# Covering an Apolar Groove and a Polar Strand Rim on a VRR-NUC Domain

## The chemical problem of the site

The target is a VRR-NUC domain-containing protein from *Burkholderia*, and the site studied here asks for two kinds of chemistry at once. One part is greasy: A67, V68, L71, L72 and M75 lie on a target helix, with F34 in a nearby loop and V49 and F51 on strands. The other part is more polar. Along L27, K28, F29, I30 and S31, the target offers backbone groups, a lysine charge and a serine hydroxyl between apolar side chains. A binder has to bury the first part without leaving the second unsatisfied.

The binder is a 63-residue helical minibinder. All structures and binding outcomes in this section are computed by a structure prediction model that scores the interface; none is measured.

Target sequence: MKKLSTLEHEIEDRLVLGLARAGHLCLKFISPGFPGVPDRIVLTADGRVFFIECKAPNMPLRRTQPAVLGLLRKMGHRVEVIDTFAQVEQILAEVCA

Starting binder sequence: MSEEVQKLISKPISEFLKQMLKNPSEELIKAFKEFLKKLAKNWDEESMKKASEDFKKKIKKKS

Structure prediction before any mutation:
Amino acid sequence: MKKLSTLEHEIEDRLVLGLARAGHLCLKFISPGFPGVPDRIVLTADGRVFFIECKAPNMPLRRTQPAVLGLLRKMGHRVEVIDTFAQVEQILAEVCA
Amino acid sequence: MSEEVQKLISKPISEFLKQMLKNPSEELIKAFKEFLKKLAKNWDEESMKKASEDFKKKIKKKS
């Protein structure tokens, strides 16, 4: 049986690899003292920026504070919370269009 | 992209978000949007380092 942290890592890895193959930059958000930030900052080849939080399936948003993600969205930034491989494929299809 | 550069980008964003949760500021929002625009424009590590340092200075002035 896979641990939830292992599955979350696999979802994130597929996202990162797919974005890189499409020519985008997926940066890790490294913030050890502030756990409410998203996991990734995506810079698209056409100059857009958006944020992605990867979660294990069925896990609540308790580890990512809703206030932080809400603040980014209120400022007009796209923030995606994903917990399935199907959602990864949806994002890859959208940014490759 | 090196882990060092990713940390240089991440730390000022984290500090910005922490400050915004305490004391919302339209000037900090403007600075953050300019920072993100610079990051998206030039992907070389030197440009990203410079953009991060410029943004960090603006956060410090506000705090």
């Amino acid at each position: 049986m896979k641990k939830l942290s292992t599955l979350e890592h696999e979802i994130e890895d597929r996202l990162v690899l797919g974005l890189a193959r499409a020519g985008h930059l997926c940066l890790k958000f490294i913030s050890p003292g502030f756990p409410g930030v998203p996991d990734r900052i995506v810079l698209t080849a056409d100059g857009r920026v958006f944020f992605i939080e990867c979660k294990a399936p069925n896990m609540p948003l308790r580890r990512t504070q809703p206030a932080v993600l809400g603040l980014l969205r209120k400022m007009g930034h796209r923030v995606e919370v994903i917990d399935t491989f199907a959602q990864v494929e949806q994002i890859l299809a959208e940014v490759c269009a | 992209m090196s882990e060092e550069v990713q940390k240089l980008i991440s730390k000022p964003i984290s500090e910005f978000l922490k400050q915004m949760l305490k004391n919302p500021s339209e000037e900090l929002i403007k600075a953050f949007k300019e920072f993100l625009k610079k990051l998206a424009k030039n992907w070389d590590e030197e440009s990203m380092k410079k953009a991060s340092e410029d943004f960090k200075k603006k956060i410090k002035k506000k705090s």

In the starting model, binder helix 1 runs over both parts. Q6, K7, S10, I13 and S14 face the stretch from L27 to S31, while F16, L17, K18, M20 and L21 face F34 and the target helix. Binder helix 2 adds I29, F32 and K33 near M75, then L36, L39 and A40 near the strands. W43, in the loop that follows, sits among H24, L25, L43, T44 and A45. Helix 3 stays away from the target.

## Helix 1 and helix 2 against S31, F51 and M75

Step 1 makes S14D/L36F, one mutation in each of the two contacting helices. The pair is predicted to weaken binding greatly, so the starting design remains the best design so far. S14 hydrogen-bonds to target S31, and L36 lies against V49 and F51. The model no longer places the variant confidently, so its new contacts are unknown. A likely difficulty is the added bulk of phenylalanine where leucine already fits, though the new charge at D14 could matter as much.

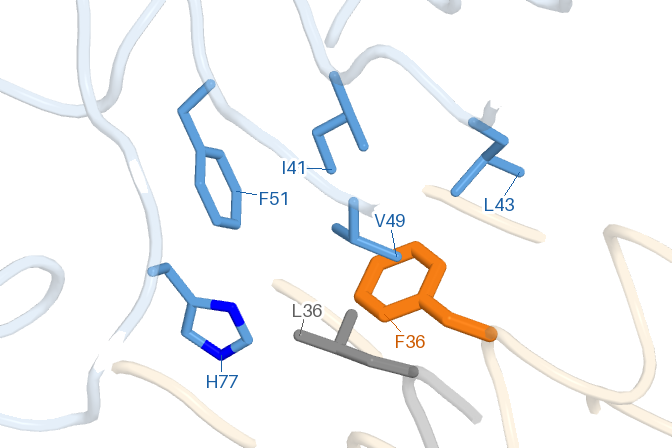
Close-up of L36F, with the old side chain in gray, the new one in orange and target residues I41, L43, V49, F51 and H77 in blue. Each close-up shows one of several predicted models, with close polar atoms joined by dashes; only those that persist from model to model count as bonds in the text.

Step 2 makes M20Q/K33R. It scores far below the best design so far and is not kept. M20 touches target L71; K33 hydrogen-bonds to the backbone of M75 and also lies against M75 and H77. Again there is no reliable pose to compare. Glutamine puts a polar group against a leucine, which probably costs something, whereas K33R at least keeps the positive charge. The two effects cannot be separated here.

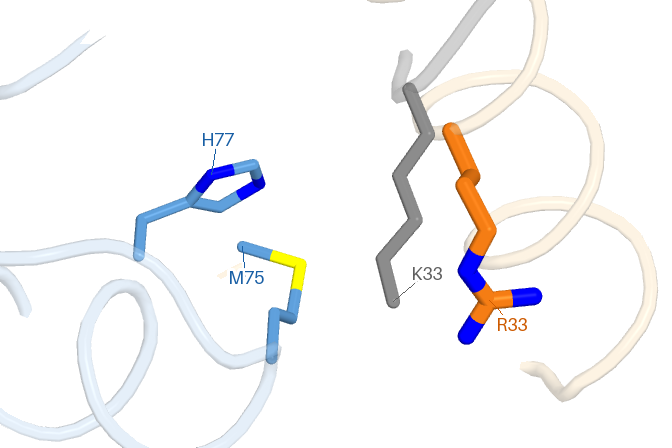
Close-up of K33R, the variant laid onto the earlier design's pose, with target residues M75 and H77.

## The start of helix 1, along L27 to I30

Step 3 makes Q6E/K7R, on neighbouring residues. It is predicted to strengthen binding and becomes the best design so far. Q6 touches target L27 and hydrogen-bonds to the backbone of K28. E6 keeps both interactions and adds contacts with K28 and I30, while R7 stays against I30 as K7 did. Placing a negative side chain beside the target's positive K28 plausibly helps, but the mutations come together and neither can claim the gain alone.

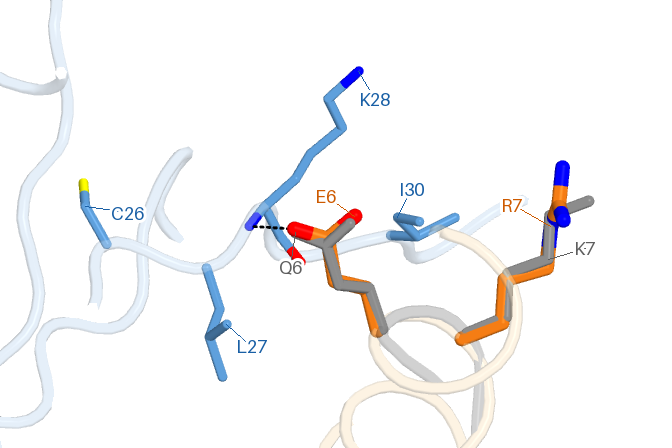
Close-up of Q6E/K7R, with target residues C26, L27, K28 and I30.

## From S31 and G47 to the M75 patch

Step 4 makes S14I/A40V, which puts a larger apolar side chain at each position. The variant scores below the best design so far, which stands. I14 touches target S31 and F34 but gives up the serine's hydrogen bond to S31. V40 reaches L43 and V49 as well as G47. Elsewhere, S10 loses its hydrogen bond to the backbone of K28, L17 loses L71 and L21 loses F34. The extra apolar contact seems not to repay the lost polar one, perhaps because the added bulk disturbs the neighbours.

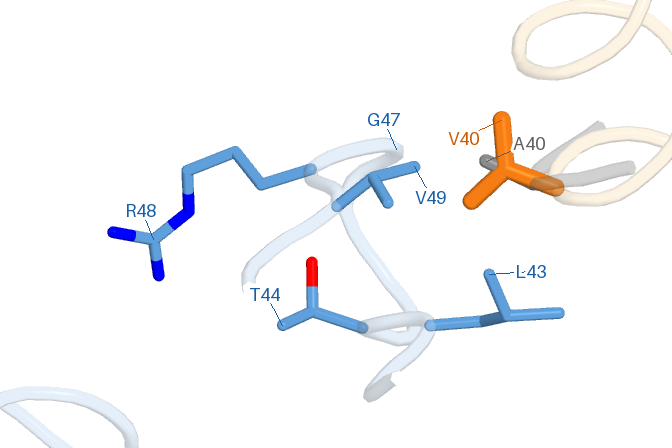
Close-up of A40V, with target residues L43, T44, G47, R48 and V49.

Step 5 makes I29E/F32M, both on the face of helix 2 near M75. Predicted binding weakens greatly, and the mutations are dropped. I29 touches M75, and E29 still does, now with a charged side chain. F32 covers L72, M75 and H77; M32 loses all three and makes only slight contact with F51. K33 also loses H77, although L17 gains V68. The likeliest reason is the loss of a broad aromatic surface, with a charge beside M75 as a possible second cost.

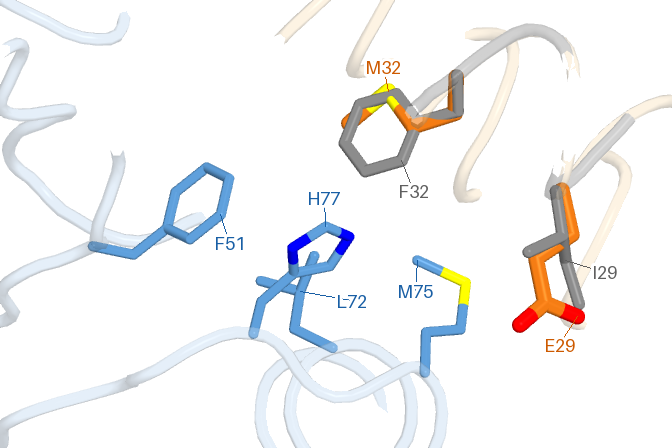
Close-up of I29E/F32M, with target residues F51, L72, M75 and H77.

Step 6 makes S10I/L39F. It falls far below the best design so far, which is unchanged. S10 hydrogen-bonds to the backbone of K28 and I30 and touches F29 and I30, while L39 rests on target L43. The variant's pose is too uncertain to read. Isoleucine has no side-chain group for hydrogen bonding, so those two bonds must go, which probably contributes; the share due to L39F is unknown.

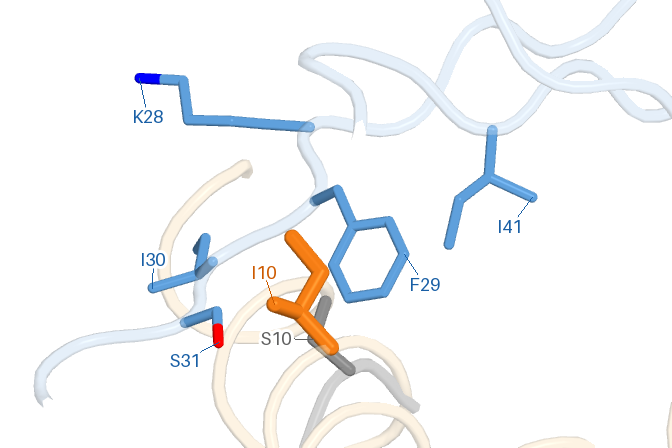
Close-up of S10I, the variant laid onto the earlier design's pose, with target residues K28, F29, I30, S31 and I41.

Step 7 makes E3S/F32R. The outcome is a large predicted loss of binding, and neither mutation is carried forward. E3, near the start of helix 1, has only marginal contact with I30. F32 is the more deeply engaged residue, lying against L72, M75 and H77. No trustworthy pose shows where R32 goes, but replacing an aromatic ring with a charged chain beside L72 and M75 is a probable cause.

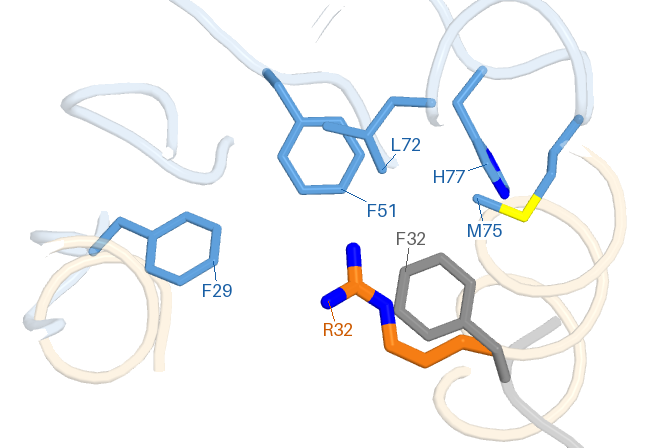
Close-up of F32R, the variant laid onto the earlier design's pose, with target residues F29, F51, L72, M75 and H77.

## Polar anchors and the F34 pocket

Step 8 makes S10Y/L21I/K33S. Together they are predicted to weaken binding greatly, and the best design so far holds. S10 and K33 both hydrogen-bond to target backbone, at K28 and I30 and at M75 respectively, and K33 also touches H77. L21 sits among F34, A67 and L71. With no dependable pose, the three cannot be ranked. Tyrosine is much larger than serine, and crowding at position 10 is one reasonable suspect.

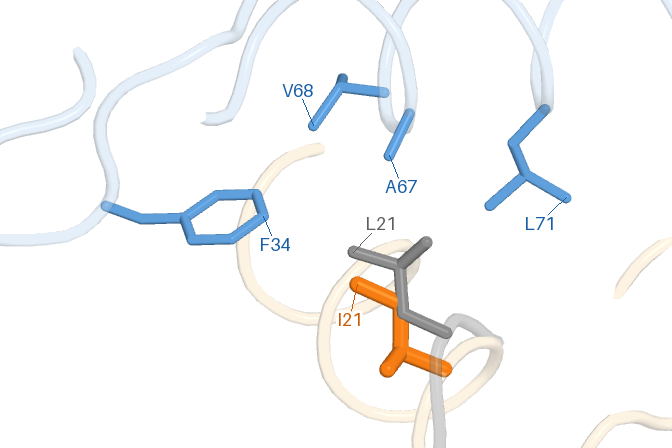
Close-up of L21I, the variant laid onto the earlier design's pose, with target residues F34, A67, V68 and L71.

Step 9 makes R7E/S14A, and it scores below the best design so far, so both are set aside. E7 remains against target I30, as R7 was, despite the reversed charge. A14 touches F34 but no longer hydrogen-bonds to S31, since alanine has no hydroxyl. That missing bond may explain part of the loss; how much R7E adds is unclear.

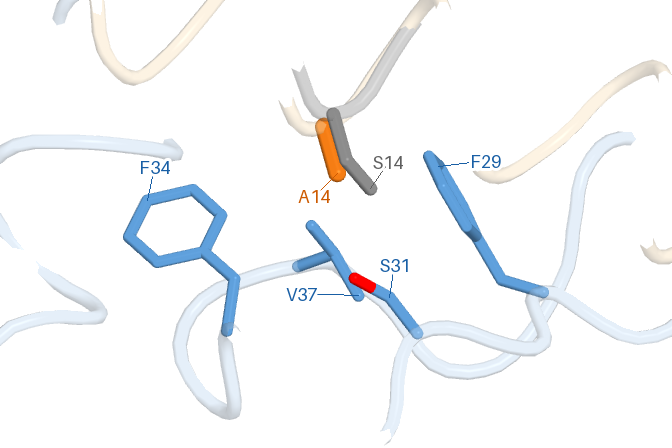
Close-up of S14A, with target residues F29, S31, F34 and V37.

Step 10 makes E6H/I29Y. Predicted binding drops by a large margin, and the variant is not adopted. E6 touches L27, K28 and I30 and hydrogen-bonds to the backbone of K28; H6 keeps only a contact with K28. Y29 stays on M75 and gains a hydrogen bond to its backbone, but K33 loses its own bond there. R7 also leaves I30, and S10 loses its bond to K28. Giving up a negative charge near K28 is a plausible part of the cost.

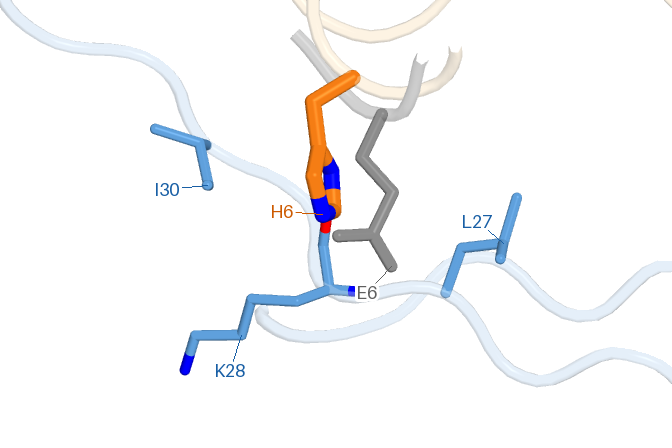
Close-up of E6H, with target residues L27, K28 and I30.

Step 11 makes R7D/K18Q. The result is weaker predicted binding, and the best design so far is retained. D7 is shorter than R7 and hardly reaches I30. Q18 still touches F34, as K18 did, yet L17 loses both F34 and L71, while L36 picks up H77. The shorter reach at position 7 may matter, but the contacts do not show which mutation unsettles L17.

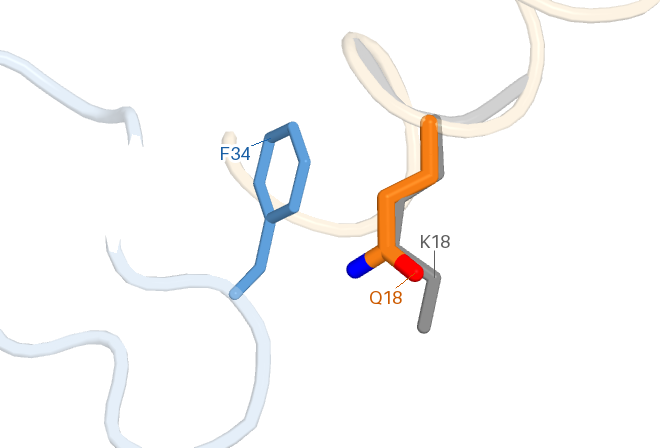
Close-up of K18Q, with target residue F34.

Step 12 makes F16V/L21M, both on the apolar side of helix 1. This scores far below the best design so far, and neither is kept. F16 lies against M75, and L21 fits among F34, A67 and L71. The variant has no confident placement. Valine is much smaller than phenylalanine, so lost coverage of M75 is a fair guess, with L21M a possible contributor.

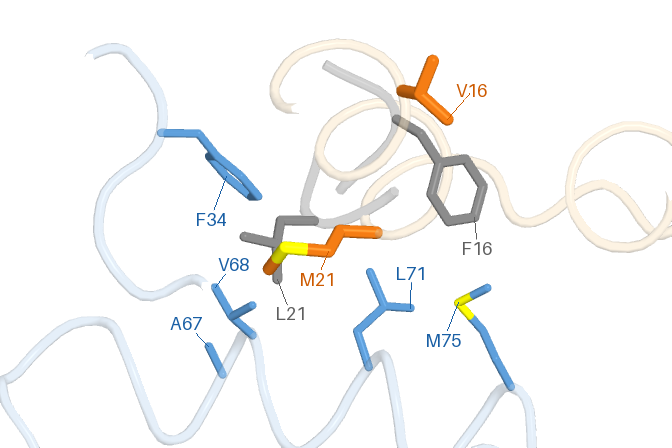
Close-up of F16V/L21M, with target residues F34, A67, V68, L71 and M75.

Step 13 makes S14F/K33H. Binding is predicted to be much weaker, and the best design so far stays. F14 touches F29, I30, S31, P32, F34 and V37, a far wider contact than S14 makes, but the hydrogen bond to S31 is gone. H33 loses the bond to the backbone of M75 and keeps only faint contact with M75 and H77, and L17 loses L71. More contact is evidently not enough here; the lost polar interactions are a likely reason.

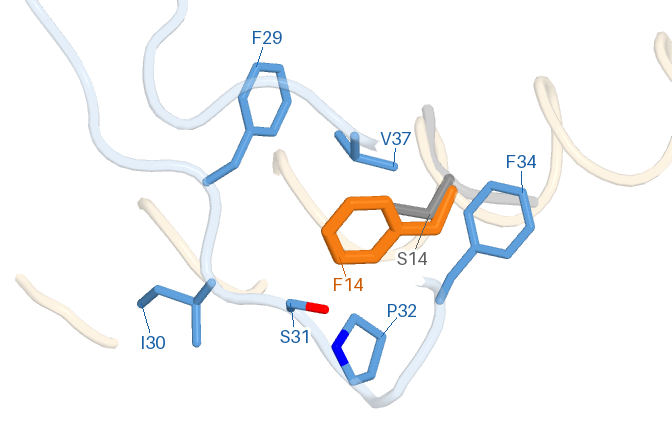
Close-up of S14F, with target residues F29, I30, S31, P32, F34 and V37.

## The M75 edge and the residues behind it

Step 14 makes K33R/S52A, the second on helix 3, away from the target. It is predicted to strengthen binding and becomes the best design so far. The contacts do not explain why: R33 barely meets M75 and lacks the lysine's backbone hydrogen bond, L21 loses A67, and residue 52 touches nothing on the target before or after. What the step does show is that arginine at position 33 can be accepted, which shifts suspicion for step 2 towards M20Q.

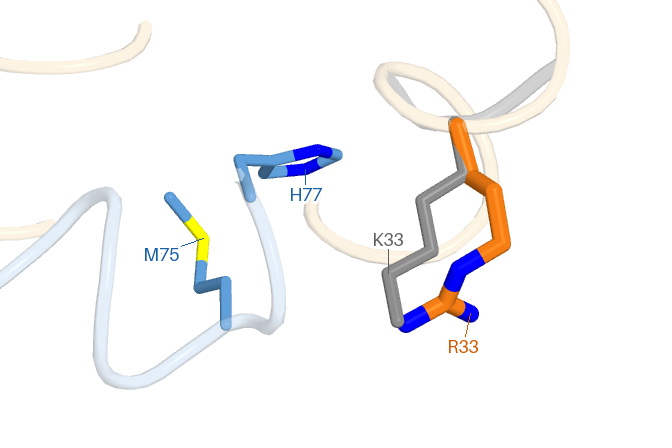
Close-up of K33R, with target residues M75 and H77.

Step 15 makes F32Y/A40G. It scores far below the best design so far, and both mutations are discarded. Y32 touches M75 and H77 and hydrogen-bonds to H77, but loses L72. G40 has little contact left with G47. I29 also leaves M75 and L39 leaves L43, although E6 regains I30 and L21 regains A67. Tyrosine's added hydroxyl makes the ring more polar in an apolar patch, which may count against it, as may the smaller glycine.

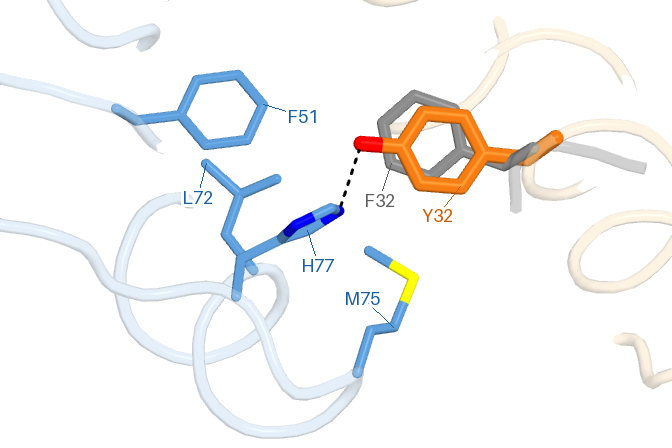
Close-up of F32Y, with target residues F51, L72, M75 and H77.

Step 16 makes E34D/I59V/K61E, one mutation on helix 2 and two on helix 3. Predicted binding strengthens, and the three are carried forward. None of these residues touches the target before or after, so the interface offers no direct explanation. An effect on the binder's own fold or overall charge is possible, but nothing here tests it.

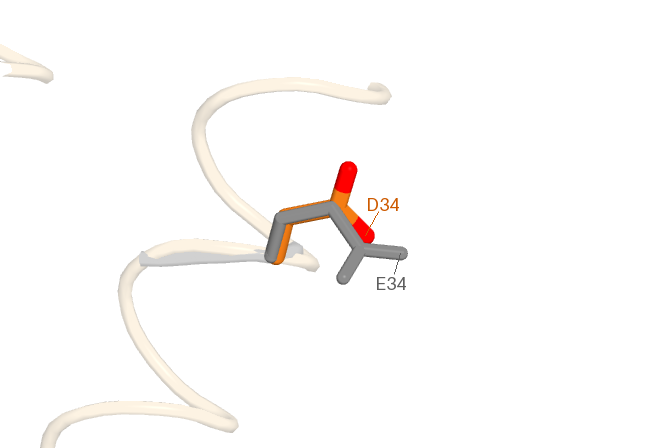
Close-up of E34D, with no target residue close enough to be drawn.

## The resulting interface

The overall best design is the one from step 16, carrying Q6E/K7R/K33R/E34D/S52A/I59V/K61E. It is predicted to bind far more strongly than the starting design, with a confidently modelled interface in which R33 hydrogen-bonds to the backbone of M75.

Final binder sequence: MSEEVERLISKPISEFLKQMLKNPSEELIKAFRDFLKKLAKNWDEESMKKAAEDFKKKVKEKS

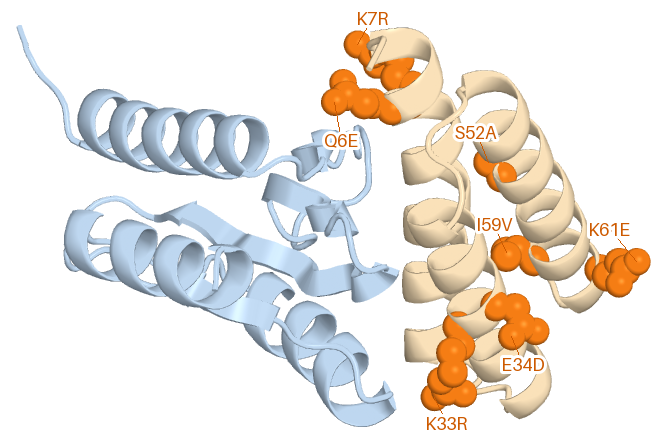
The whole final complex, with the target in pale blue, the binder in pale orange and the side chains that differ from the start as orange spheres.

## What this target wants from a binder

Along L27 to S31, the predictions favor small or charged polar side chains. Glutamate at position 6 suits the neighbourhood of K28, and a long, positive side chain at position 7 fares better than aspartate or glutamate. Serine at positions 10 and 14 supplies hydrogen bonds, and every variant that replaces either one scores lower, whether the newcomer is larger, apolar or, at position 14, charged. Each of those variants carries a second mutation or more, so the cost of any single change stays uncertain.

Over F34, L71, L72 and M75, the predictions favor well-fitted apolar side chains: F16, L17, M20, L21 and I29, with F32 at the centre. Methionine, arginine and tyrosine at position 32 all accompany large losses, which makes phenylalanine the best-supported choice, though again never tested alone. L36 and L39 are best left as leucine, and A40 as alanine, since both a larger and a smaller residue there coincide with weaker predictions. At position 33, arginine is acceptable in the right company, while serine and histidine appear only in losing combinations.

The pitfalls to avoid are polar groups placed against the greasy patch, and bulk that buys contact at the price of a hydrogen bond. Mutations away from the interface can also accompany predicted gains, but these steps do not reveal how.